# Side-chain swaps in an antibody Fv against HPr

The starting design was an antibody Fv that sat with its heavy-chain loops across a largely helical face of the phosphocarrier protein HPr.

Target sequence: MTDEARRNKGVLLPVRKAIVQSPIGLHARPAAVFVRAVTDSGLPVRIGKEGIAPVDARSLLEVMTADFHCGCQVELSIDPDALPARYSVESAEAALEGLMLLLEADAAA

Starting design: VH: EVQLVESGAEVKKPGSSVKVSCKASGGDINALDISWVRQAPGQGLEWMGRIVPILGATRYAQKFQGRVTITADESTSTAYMELSSLRSEDTAVYYCARLLPRRGRRSLDYWGQGTTVTVSS VL: QSALTQPASVSGSLGQSVTISCTGTSSDVDRYHYFSWYQQHPGKAPNLMIYDTNRASGVSNRFSGSKSGNTASLTISGLQAEDEADYYCSSQESSNDIVFGGGTKLTVL

Modelled complex:
Amino acid sequence: MTDEARRNKGVLLPVRKAIVQSPIGLHARPAAVFVRAVTDSGLPVRIGKEGIAPVDARSLLEVMTADFHCGCQVELSIDPDALPARYSVESAEAALEGLMLLLEADAAA
Amino acid sequence: EVQLVESGAEVKKPGSSVKVSCKASGGDINALDISWVRQAPGQGLEWMGRIVPILGATRYAQKFQGRVTITADESTSTAYMELSSLRSEDTAVYYCARLLPRRGRRSLDYWGQGTTVTVSS
Amino acid sequence: QSALTQPASVSGSLGQSVTISCTGTSSDVDRYHYFSWYQQHPGKAPNLMIYDTNRASGVSNRFSGSKSGNTASLTISGLQAEDEADYYCSSQESSNDIVFGGGTKLTVL
């Protein structure tokens, strides 16, 4: 699916793909670090992989239950209609890049 | 369009620290993703780390882990790179650069002019 | 050690084409993402030329990039005197967000 196919009324939807690099996957401390970063951002981020409906990245339980293993390709997304006022499309895209850093960090713990 | 303007050249003694600034003009630093790259005289480019200012999220190259700190100040639209425990091998030009928005995310499309740091005894 | 290998130098005559290679040192082709090429003239900051296989904004169509497995290539056709510069490739690697090749000095004869 292209970036244009994810547009909503002329606003680009920020969808990002990342590879989970933590050896234990997005579980325990790596999951807690990621979920805390999402929560601290104030962004309503969803995280998904092929074969499941996206889950709320602000929920540690949902993230761990979805079982994002090492090597898993995940997608991060935000509903552009739910962006908090302090975020532009550009700064929301920058925030998603920051969250991808946490997913792709070998030393995430 | 955003421009990245770095602080002036510095001369430092071994064992000290240096803090280089990178001001984002013509744009909001919170919409940027900033990397720091250095180049020793006659040598190649070396990525040091990056910051996503809106989240304060950082990642450092393993070689510099423990010696480098990258920060950003939204109120002044400025990113900073501080390198501690300086050695003569740290003599280099230090660049800040923006990561390309959207596609090609690991590509640096706008570069500051570079800051020369000389570490001499 | 550098994760990306480039030839130290290449040369070509005015009007000819040259190709500069950039090869990942790991046989795991999934380790290398988002190959890019930078041109650097003496005393200047590097200039993005190619990201992945696309030309950066304002870059002449004489520059083209390609990728096959863990090898990226930069081809410069119709060589001009101003093409004489150092050229660096970069890629993402799991333990570092960006890695650079050692650089290639292009001499235009």
């Amino acid at each position: 699916m292209t970036d244009e196919a994810r547009r909503n009324k002329g606003v680009l939807l920020p969808v990002r793909k990342a590879i989970v690099q933590s050896p234990i996957g997005l579980h325990a401390r790596p999951a807690a670090v990621f979920v805390r970063a999402v929560t601290d951002s104030g962004l309503p981020v969803r995280i998904g992989k092929e074969g499941i409906a996206p889950v709320d990245a602000r929920s540690l339980l949902e993230v761990m239950t979805a079982d994002f293993h090492c090597g898993c390709q995940v997608e991060l997304s935000i509903d552009p209609d739910a962006l908090p006022a302090r975020y532009s499309v550009e700064s929301a895209e920058a925030a998603l890049e920051g969250l991808m850093l946490l997913l792709e960090a070998d030393a995430a713990a | 369009e955003v421009q990245l303007v770095e602080s002036g050249a510095e001369v430092k003694k071994p064992g000290s620290s240096v803090k280089v600034s990178c001001k984002a003009s013509g744009g909001d630093i919170n919409a940027l993703d900033i990397s720091w790259v250095r180049q020793a005289p006659g040598q190649g480019l070396e990525w040091m780390g990056r910051i996503v200012p809106i989240l304060g999220a950082t990642r450092y190259a393993q070689k510099f882990q423990g010696r480098v700190t990258i920060t950003a100040d939204e109120s002044t639209s400025t990113a900073y790179m501080e390198l501690s425990s300086l050695r003569s091998e740290d003599t280099a030009v230090y660049y800040c650069a923006r990561l390309l928005p959207r596609r090609g995310r690991r590509s640096l499309d706008y570069w500051g002019q570079g800051t020369t740091v000389t570490v001499s005894s | 050690q550098s994760a990306l290998t480039q030839p130290a130098s290449v040369s070509g005559s005015l009007g000819q084409s040259v190709t500069i290679s950039c090869t990942g040192t790991s046989s795991d082709v999934d380790r290398y993402h988002y190959f890019s090429w930078y041109q650097q003239h003496p005393g200047k900051a590097p200039n993005l030329m190619i990201y992945d296989t696309n030309r950066a904004s304002g870059v002449s169509n004489r520059f083209s990039g390609s990728k096959s497995g863990n090898t990226a290539s930069l081809t410069i056709s119709g060589l001009q005197a101003e093409d004489e510069a150092d050229y660096y490739c970069s890629s993402q690697e799991s333990s570092n967000d960006i890695v650079f090749g050692g650089g290639t000095k292009l001499t235009v004869l």

Residues are numbered sequentially along each chain, not by an antibody scheme. All structures here were modeled, so every effect on binding is a prediction rather than a measurement.

In CDR-H2, heavy V52, I54, L55 and A57 covered a patch around target A94, A95 and G98, while heavy R50 and R59 leaned on target L101. Heavy R50, R102, R105 and R106 formed salt bridges among target E93, E97 and E104. In CDR-H1, heavy A31 rested against target E90. Like charges also met, with heavy D33 near target E97 and heavy R105 near target R16.

## Round 1: heavy R106->Y

Heavy R106->Y left predicted binding about the same and was not kept. This CDR-H3 arginine had paired with target E97 and E104, whereas tyrosine hydrogen-bonded to E97. Heavy R105 also ceased to sit near target R16, so reduced repulsion may have offset the lost salt bridges.

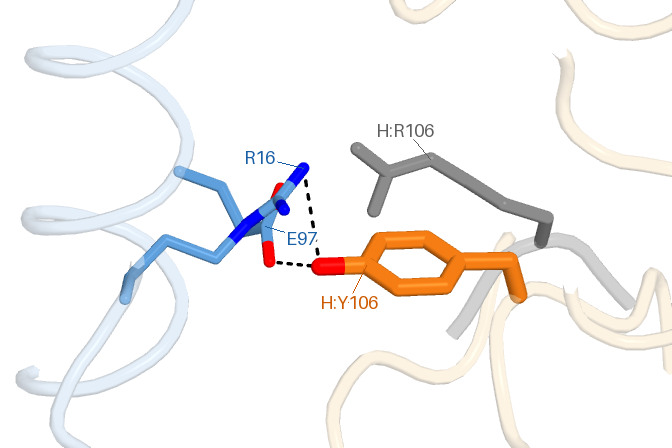
Heavy R106->Y near target R16 and E97, with the old binder overlaid on the new pose (old side chain gray, new orange, target residues blue). Here and below, any dashes link polar atoms that lie close in one sampled model; the description keeps to bonds found in a majority of the models.

## Round 2: heavy D33->V

Heavy D33->V gave a large predicted gain and became the best design so far. Valine only grazed target A94 and L101, so the benefit probably came from removing a negative charge beside target E97. The Fv shifted: heavy R106 met target L101, and light S94 and N96 hydrogen-bonded to target D106 and the L101 backbone, respectively. Heavy R50 gave up its salt bridge, and heavy R105 left target R16.

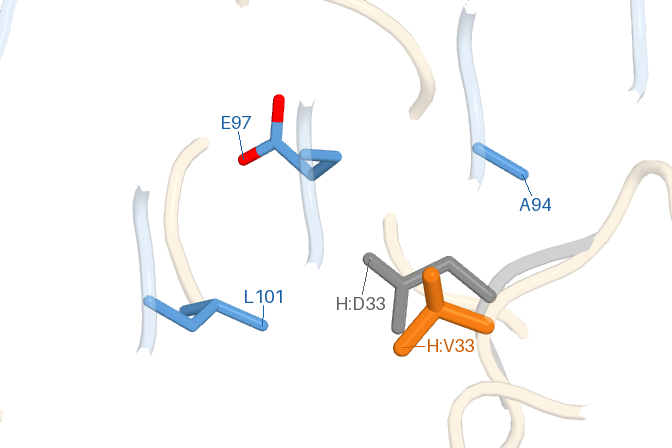
Heavy D33->V with target A94, E97 and L101.

## Round 3: heavy L55->F / light N96->Y

The calculation strongly disfavored heavy L55->F / light N96->Y. The leucine had lain against target A95, G98 and L99, and the CDR-L3 asparagine had bonded to the backbone of target L101. The variant could not be placed reliably, so crowding by either ring is only a guess.

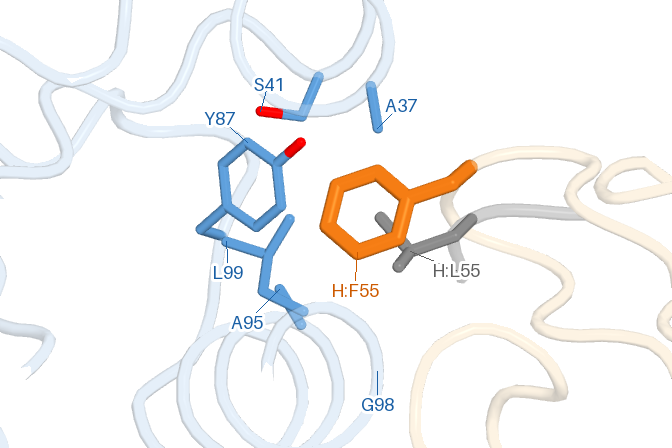
Heavy L55->F with target A37, S41, Y87, A95, G98 and L99.

## Round 4: heavy I29->V

The predicted effect of heavy I29->V was neutral, and isoleucine stayed. Neither side chain at this CDR-H1 position made lasting contact with HPr. The hydrogen bond from light S94 to target D106 disappeared, suggesting that it contributed little in this design.

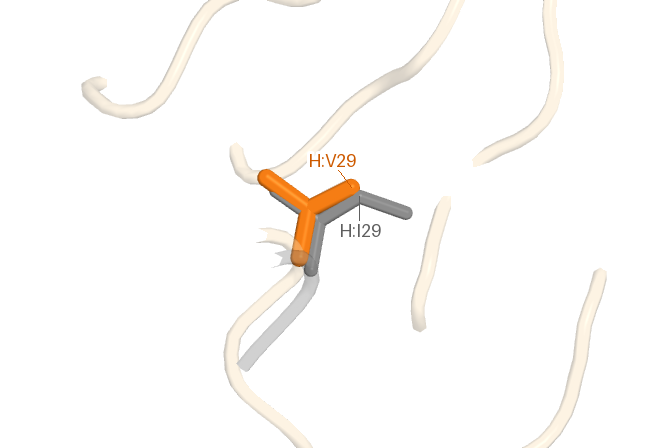
Heavy I29->V, with no target residue near enough to draw.

## Round 5: heavy I54->L / light N96->S

Heavy I54->L / light N96->S produced a large predicted loss. Leucine retained target S91 and A95 but lost Y87. Serine lacked the bond to the target L101 backbone and merely brushed that region, and light S94 released target D106. Both swaps seemed to loosen the fit, though their costs could not be separated.

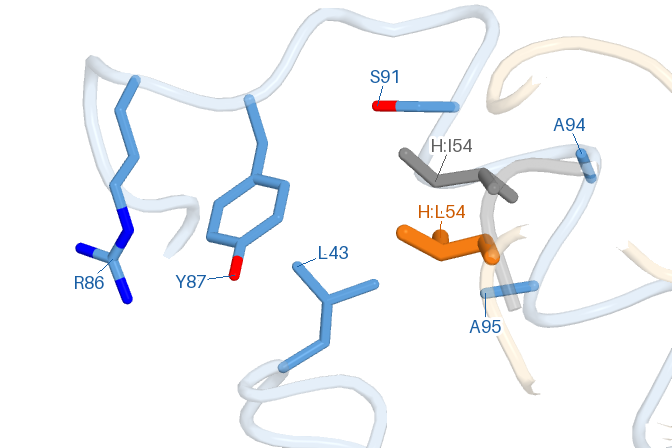
Heavy I54->L with target L43, R86, Y87, S91, A94 and A95.

## Round 6: heavy P101->V / heavy R105->K

Heavy P101->V / heavy R105->K was predicted to boost binding, and both CDR-H3 swaps joined heavy V33 in the best design so far. Where proline had made no consistent contact, valine settled against target E97, M100 and L101. Heavy position 105 was disengaged both before and after. Heavy R102 gained a salt bridge to target E97, and light S94 a bond to target D106 through their backbones. New hydrophobic packing is a plausible explanation, but neither swap was tested alone.

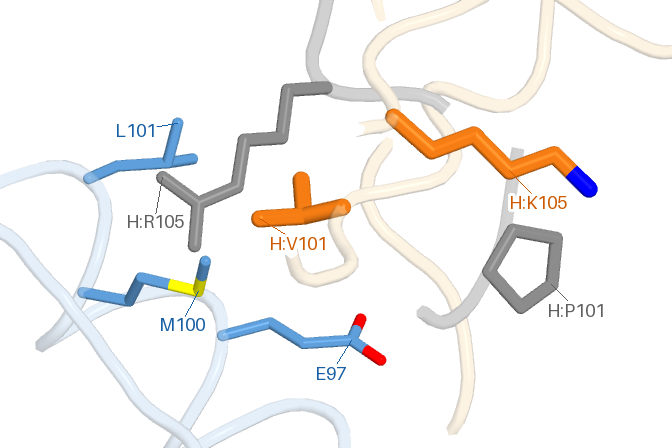
Heavy P101->V / heavy R105->K near target E97, M100 and L101, with the old binder overlaid on the new pose.

## Round 7: heavy L99->F

With heavy L99->F, the Fv was predicted to bind worse. The ring pressed against target L101, which the CDR-H3 leucine had hardly reached, but heavy I54 lost target A94 and heavy L55 lost target S41. Extra bulk here may have unseated CDR-H2.

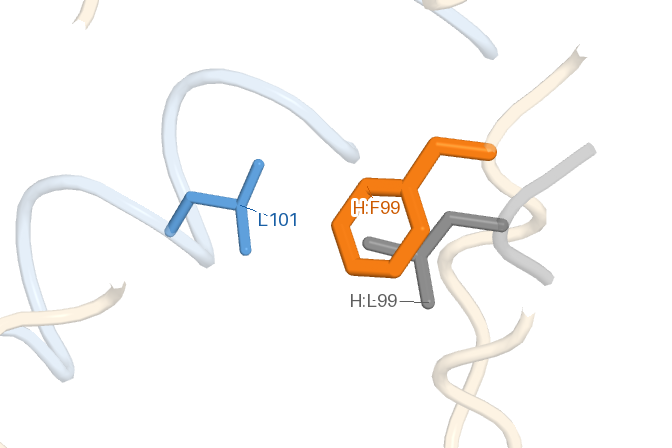
Heavy L99->F beside target L101.

## Round 8: heavy R50->F / light N96->M

Heavy R50->F / light N96->M had a strongly negative predicted effect. Both new side chains touched target L101, as the old ones had, but methionine could not supply asparagine's hydrogen bond to its backbone. The pose moved, and heavy I54 came off target S91 and A94. Added hydrophobicity apparently did not compensate.

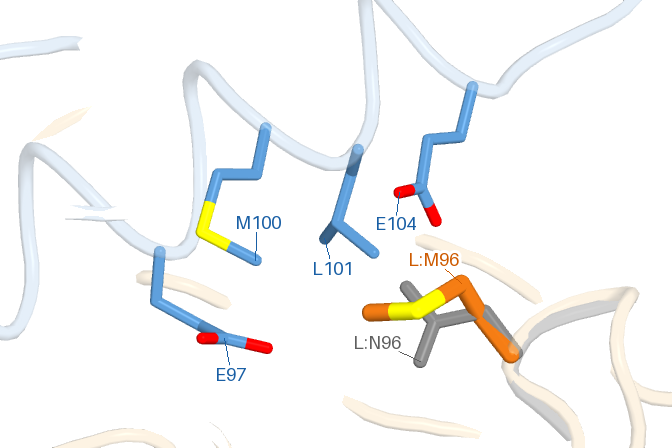
Light N96->M near target E97, M100, L101 and E104, with the old binder overlaid on the new pose.

## Round 9: light N96->F

Light N96->F alone was predicted to diminish binding sharply. Asparagine had nestled against target L101 and A105 while bonding to the L101 backbone, and phenylalanine held no stable contact at all. The site seemed to suit a compact polar group rather than a ring.

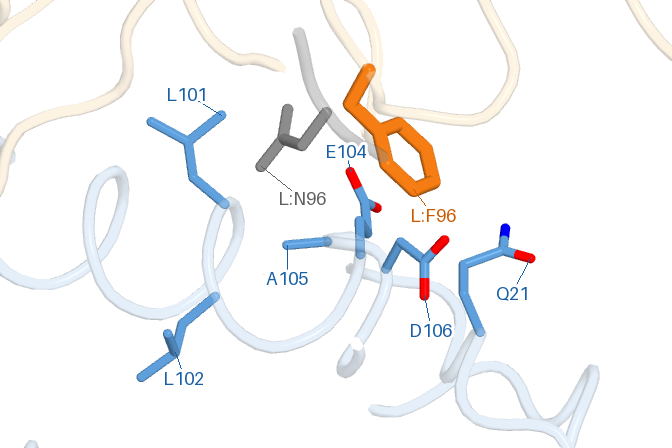
Light N96->F with target Q21, L101, L102, E104, A105 and D106.

## Round 10: heavy V101->D / light Y34->L

Heavy V101->D / light Y34->L was heavily disfavored by the calculation. Aspartate abandoned valine's packing against target E97, M100 and L101 and put a negative charge near E104, while heavy R102 lost its bridge to target E97. In CDR-L1, leucine lost tyrosine's faint touch on target E104. The contacts pointed toward the aspartate, without clearing the light-chain swap.

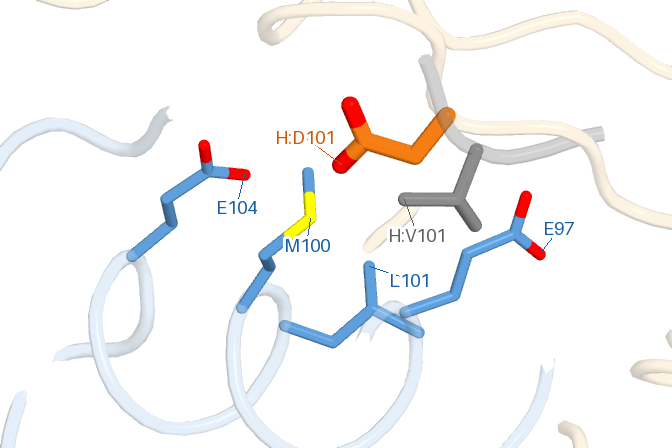
Heavy V101->D with target E97, M100, L101 and E104.

## Round 11: heavy R102->S / heavy R106->H

The heavy R102->S / heavy R106->H variant was predicted to bind far worse. Heavy R102 had paired with target E4 and E97, despite lying near R16, and heavy R106 with target E104. Serine only skimmed target R16, and histidine E104. Losing the salt bridges probably outweighed any relief from repulsion.

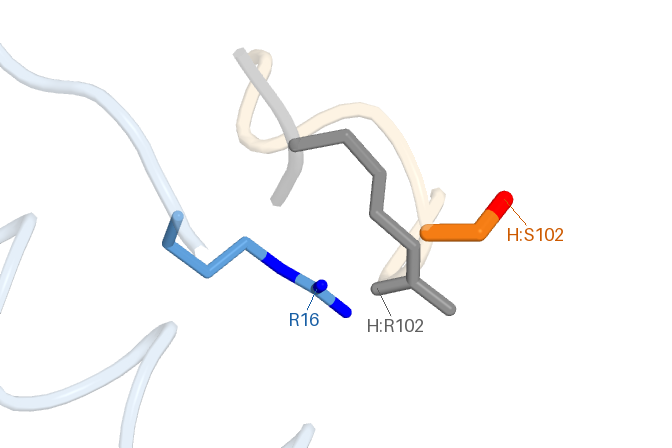
Heavy R102->S near target R16, with the old binder overlaid on the new pose.

## Round 12: light N96->S

On its own, light N96->S brought a predicted loss. Serine still touched target A105 but no longer reached L101 or its backbone, presumably being too short. New contacts from heavy L99 to target L101 and light Q92 to target E104 did not make up the difference. The loss was milder than in round 5, hinting that heavy I54->L had also cost something, although the parent designs differed.

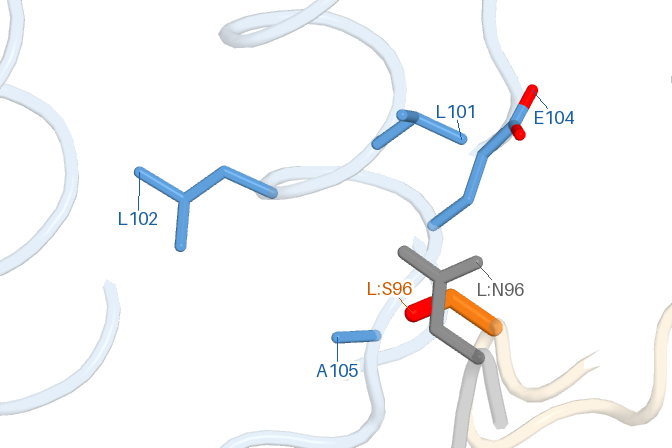
Light N96->S with target L101, L102, E104 and A105.

## Round 13: heavy R106->E / light Y34->D

Heavy R106->E / light Y34->D greatly diminished predicted binding. Glutamate touched target M100 but faced E104 with a like charge where arginine had made a salt bridge, and light D34 had no regular partner. Heavy V101 also lost target L101, and heavy R102 its bridge to target E97. Adding acids beside an acidic surface likely disturbed CDR-H3.

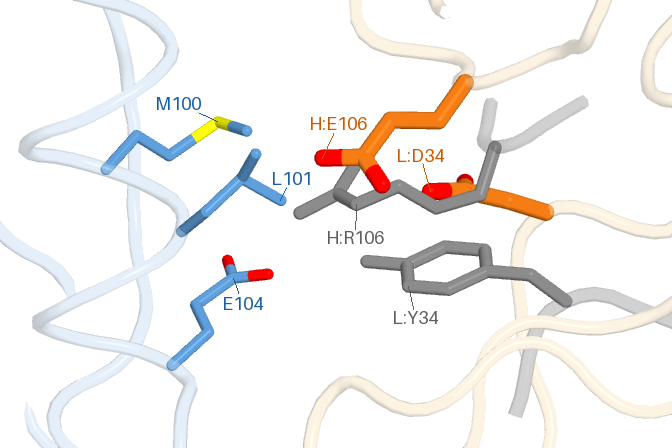
Heavy R106->E / light Y34->D with target M100, L101 and E104.

## Round 14: heavy A31->Y / heavy R50->F

For heavy A31->Y / heavy R50->F, the predicted loss was large. Alanine had sat against target E90 and arginine against target L101. No trustworthy pose emerged for the variant, leaving the contacts unable to explain the result.

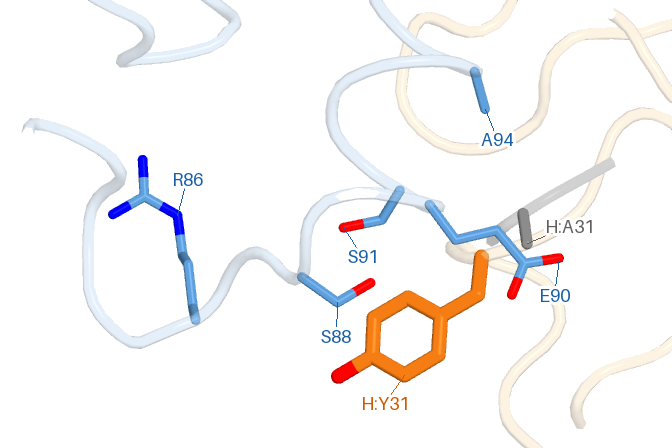
Heavy A31->Y with target R86, S88, E90, S91 and A94.

## Round 15: light E93->T

Light E93->T was favored by the calculation over the round 6 design and was kept. Neither residue at this CDR-L3 position engaged HPr steadily, so the effect appeared indirect, perhaps through reduced negative charge. Heavy R103 gained contact with target A18, the heavy G104 backbone bonded to target E104, and light Y32 met target Q21, while light N96 left target A105.

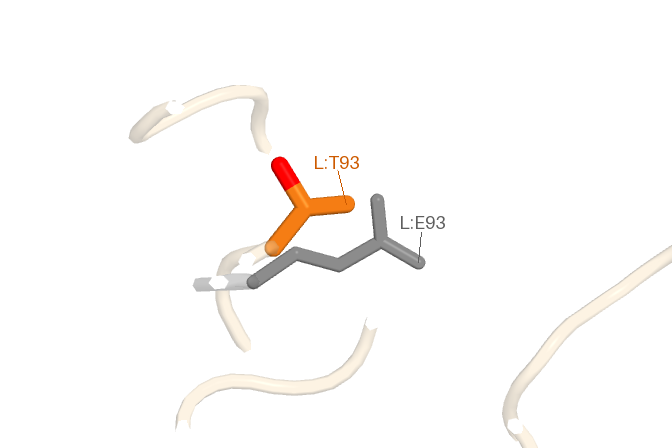
Light E93->T, with no target residue near enough to draw.

## Heavy D33->V / heavy P101->V / heavy R105->K / light E93->T

The best design overall carried the swaps from rounds 2, 6 and 15. It was predicted to bind far better than the start, with a confidently modeled interface.

Final design: VH: EVQLVESGAEVKKPGSSVKVSCKASGGDINALVISWVRQAPGQGLEWMGRIVPILGATRYAQKFQGRVTITADESTSTAYMELSSLRSEDTAVYYCARLLVRRGKRSLDYWGQGTTVTVSS VL: QSALTQPASVSGSLGQSVTISCTGTSSDVDRYHYFSWYQQHPGKAPNLMIYDTNRASGVSNRFSGSKSGNTASLTISGLQAEDEADYYCSSQTSSNDIVFGGGTKLTVL

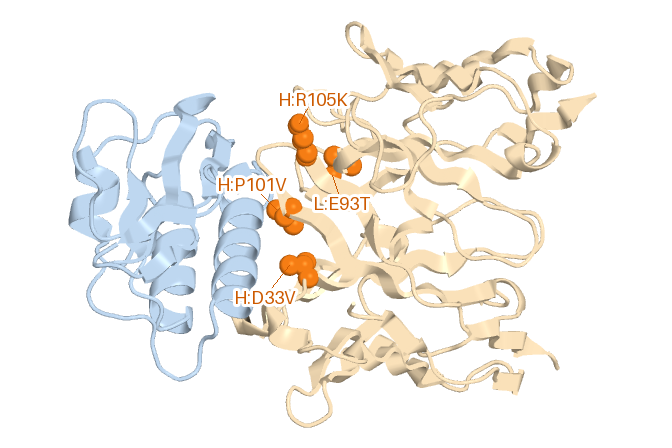
The final complex, with HPr pale blue, the Fv pale orange and side chains that differ from the start as orange spheres.

## What HPr wants from a binder

The predictions favored moderately sized aliphatic side chains along the target's helical face: heavy V52, I54 and L55 over target A94, A95 and G98, and heavy V101 against target E97, M100 and L101. They also preferred neutral valine to aspartate at heavy 33. Extra bulk was no shortcut, since phenylalanine was disfavored at heavy 99, as were aromatics at heavy 31, 50 and 55, though those appeared only in paired swaps.

Around that patch, the favored design set heavy R102 against target E4 and E97, and heavy R106 against target E104, although tyrosine at heavy 106 was tolerated in the starting design. Heavy R103 covered the target's strands at K17, A18, I19 and Q73, and light R31 and Y32 met target Q21. In CDR-L3, light S94 and N96 bonded to the target backbone, and no replacement tried matched the asparagine's small amide.

Above all, the predictions favored preserving those polar contacts and the snug aliphatic packing while keeping acidic side chains away from target E97 and E104.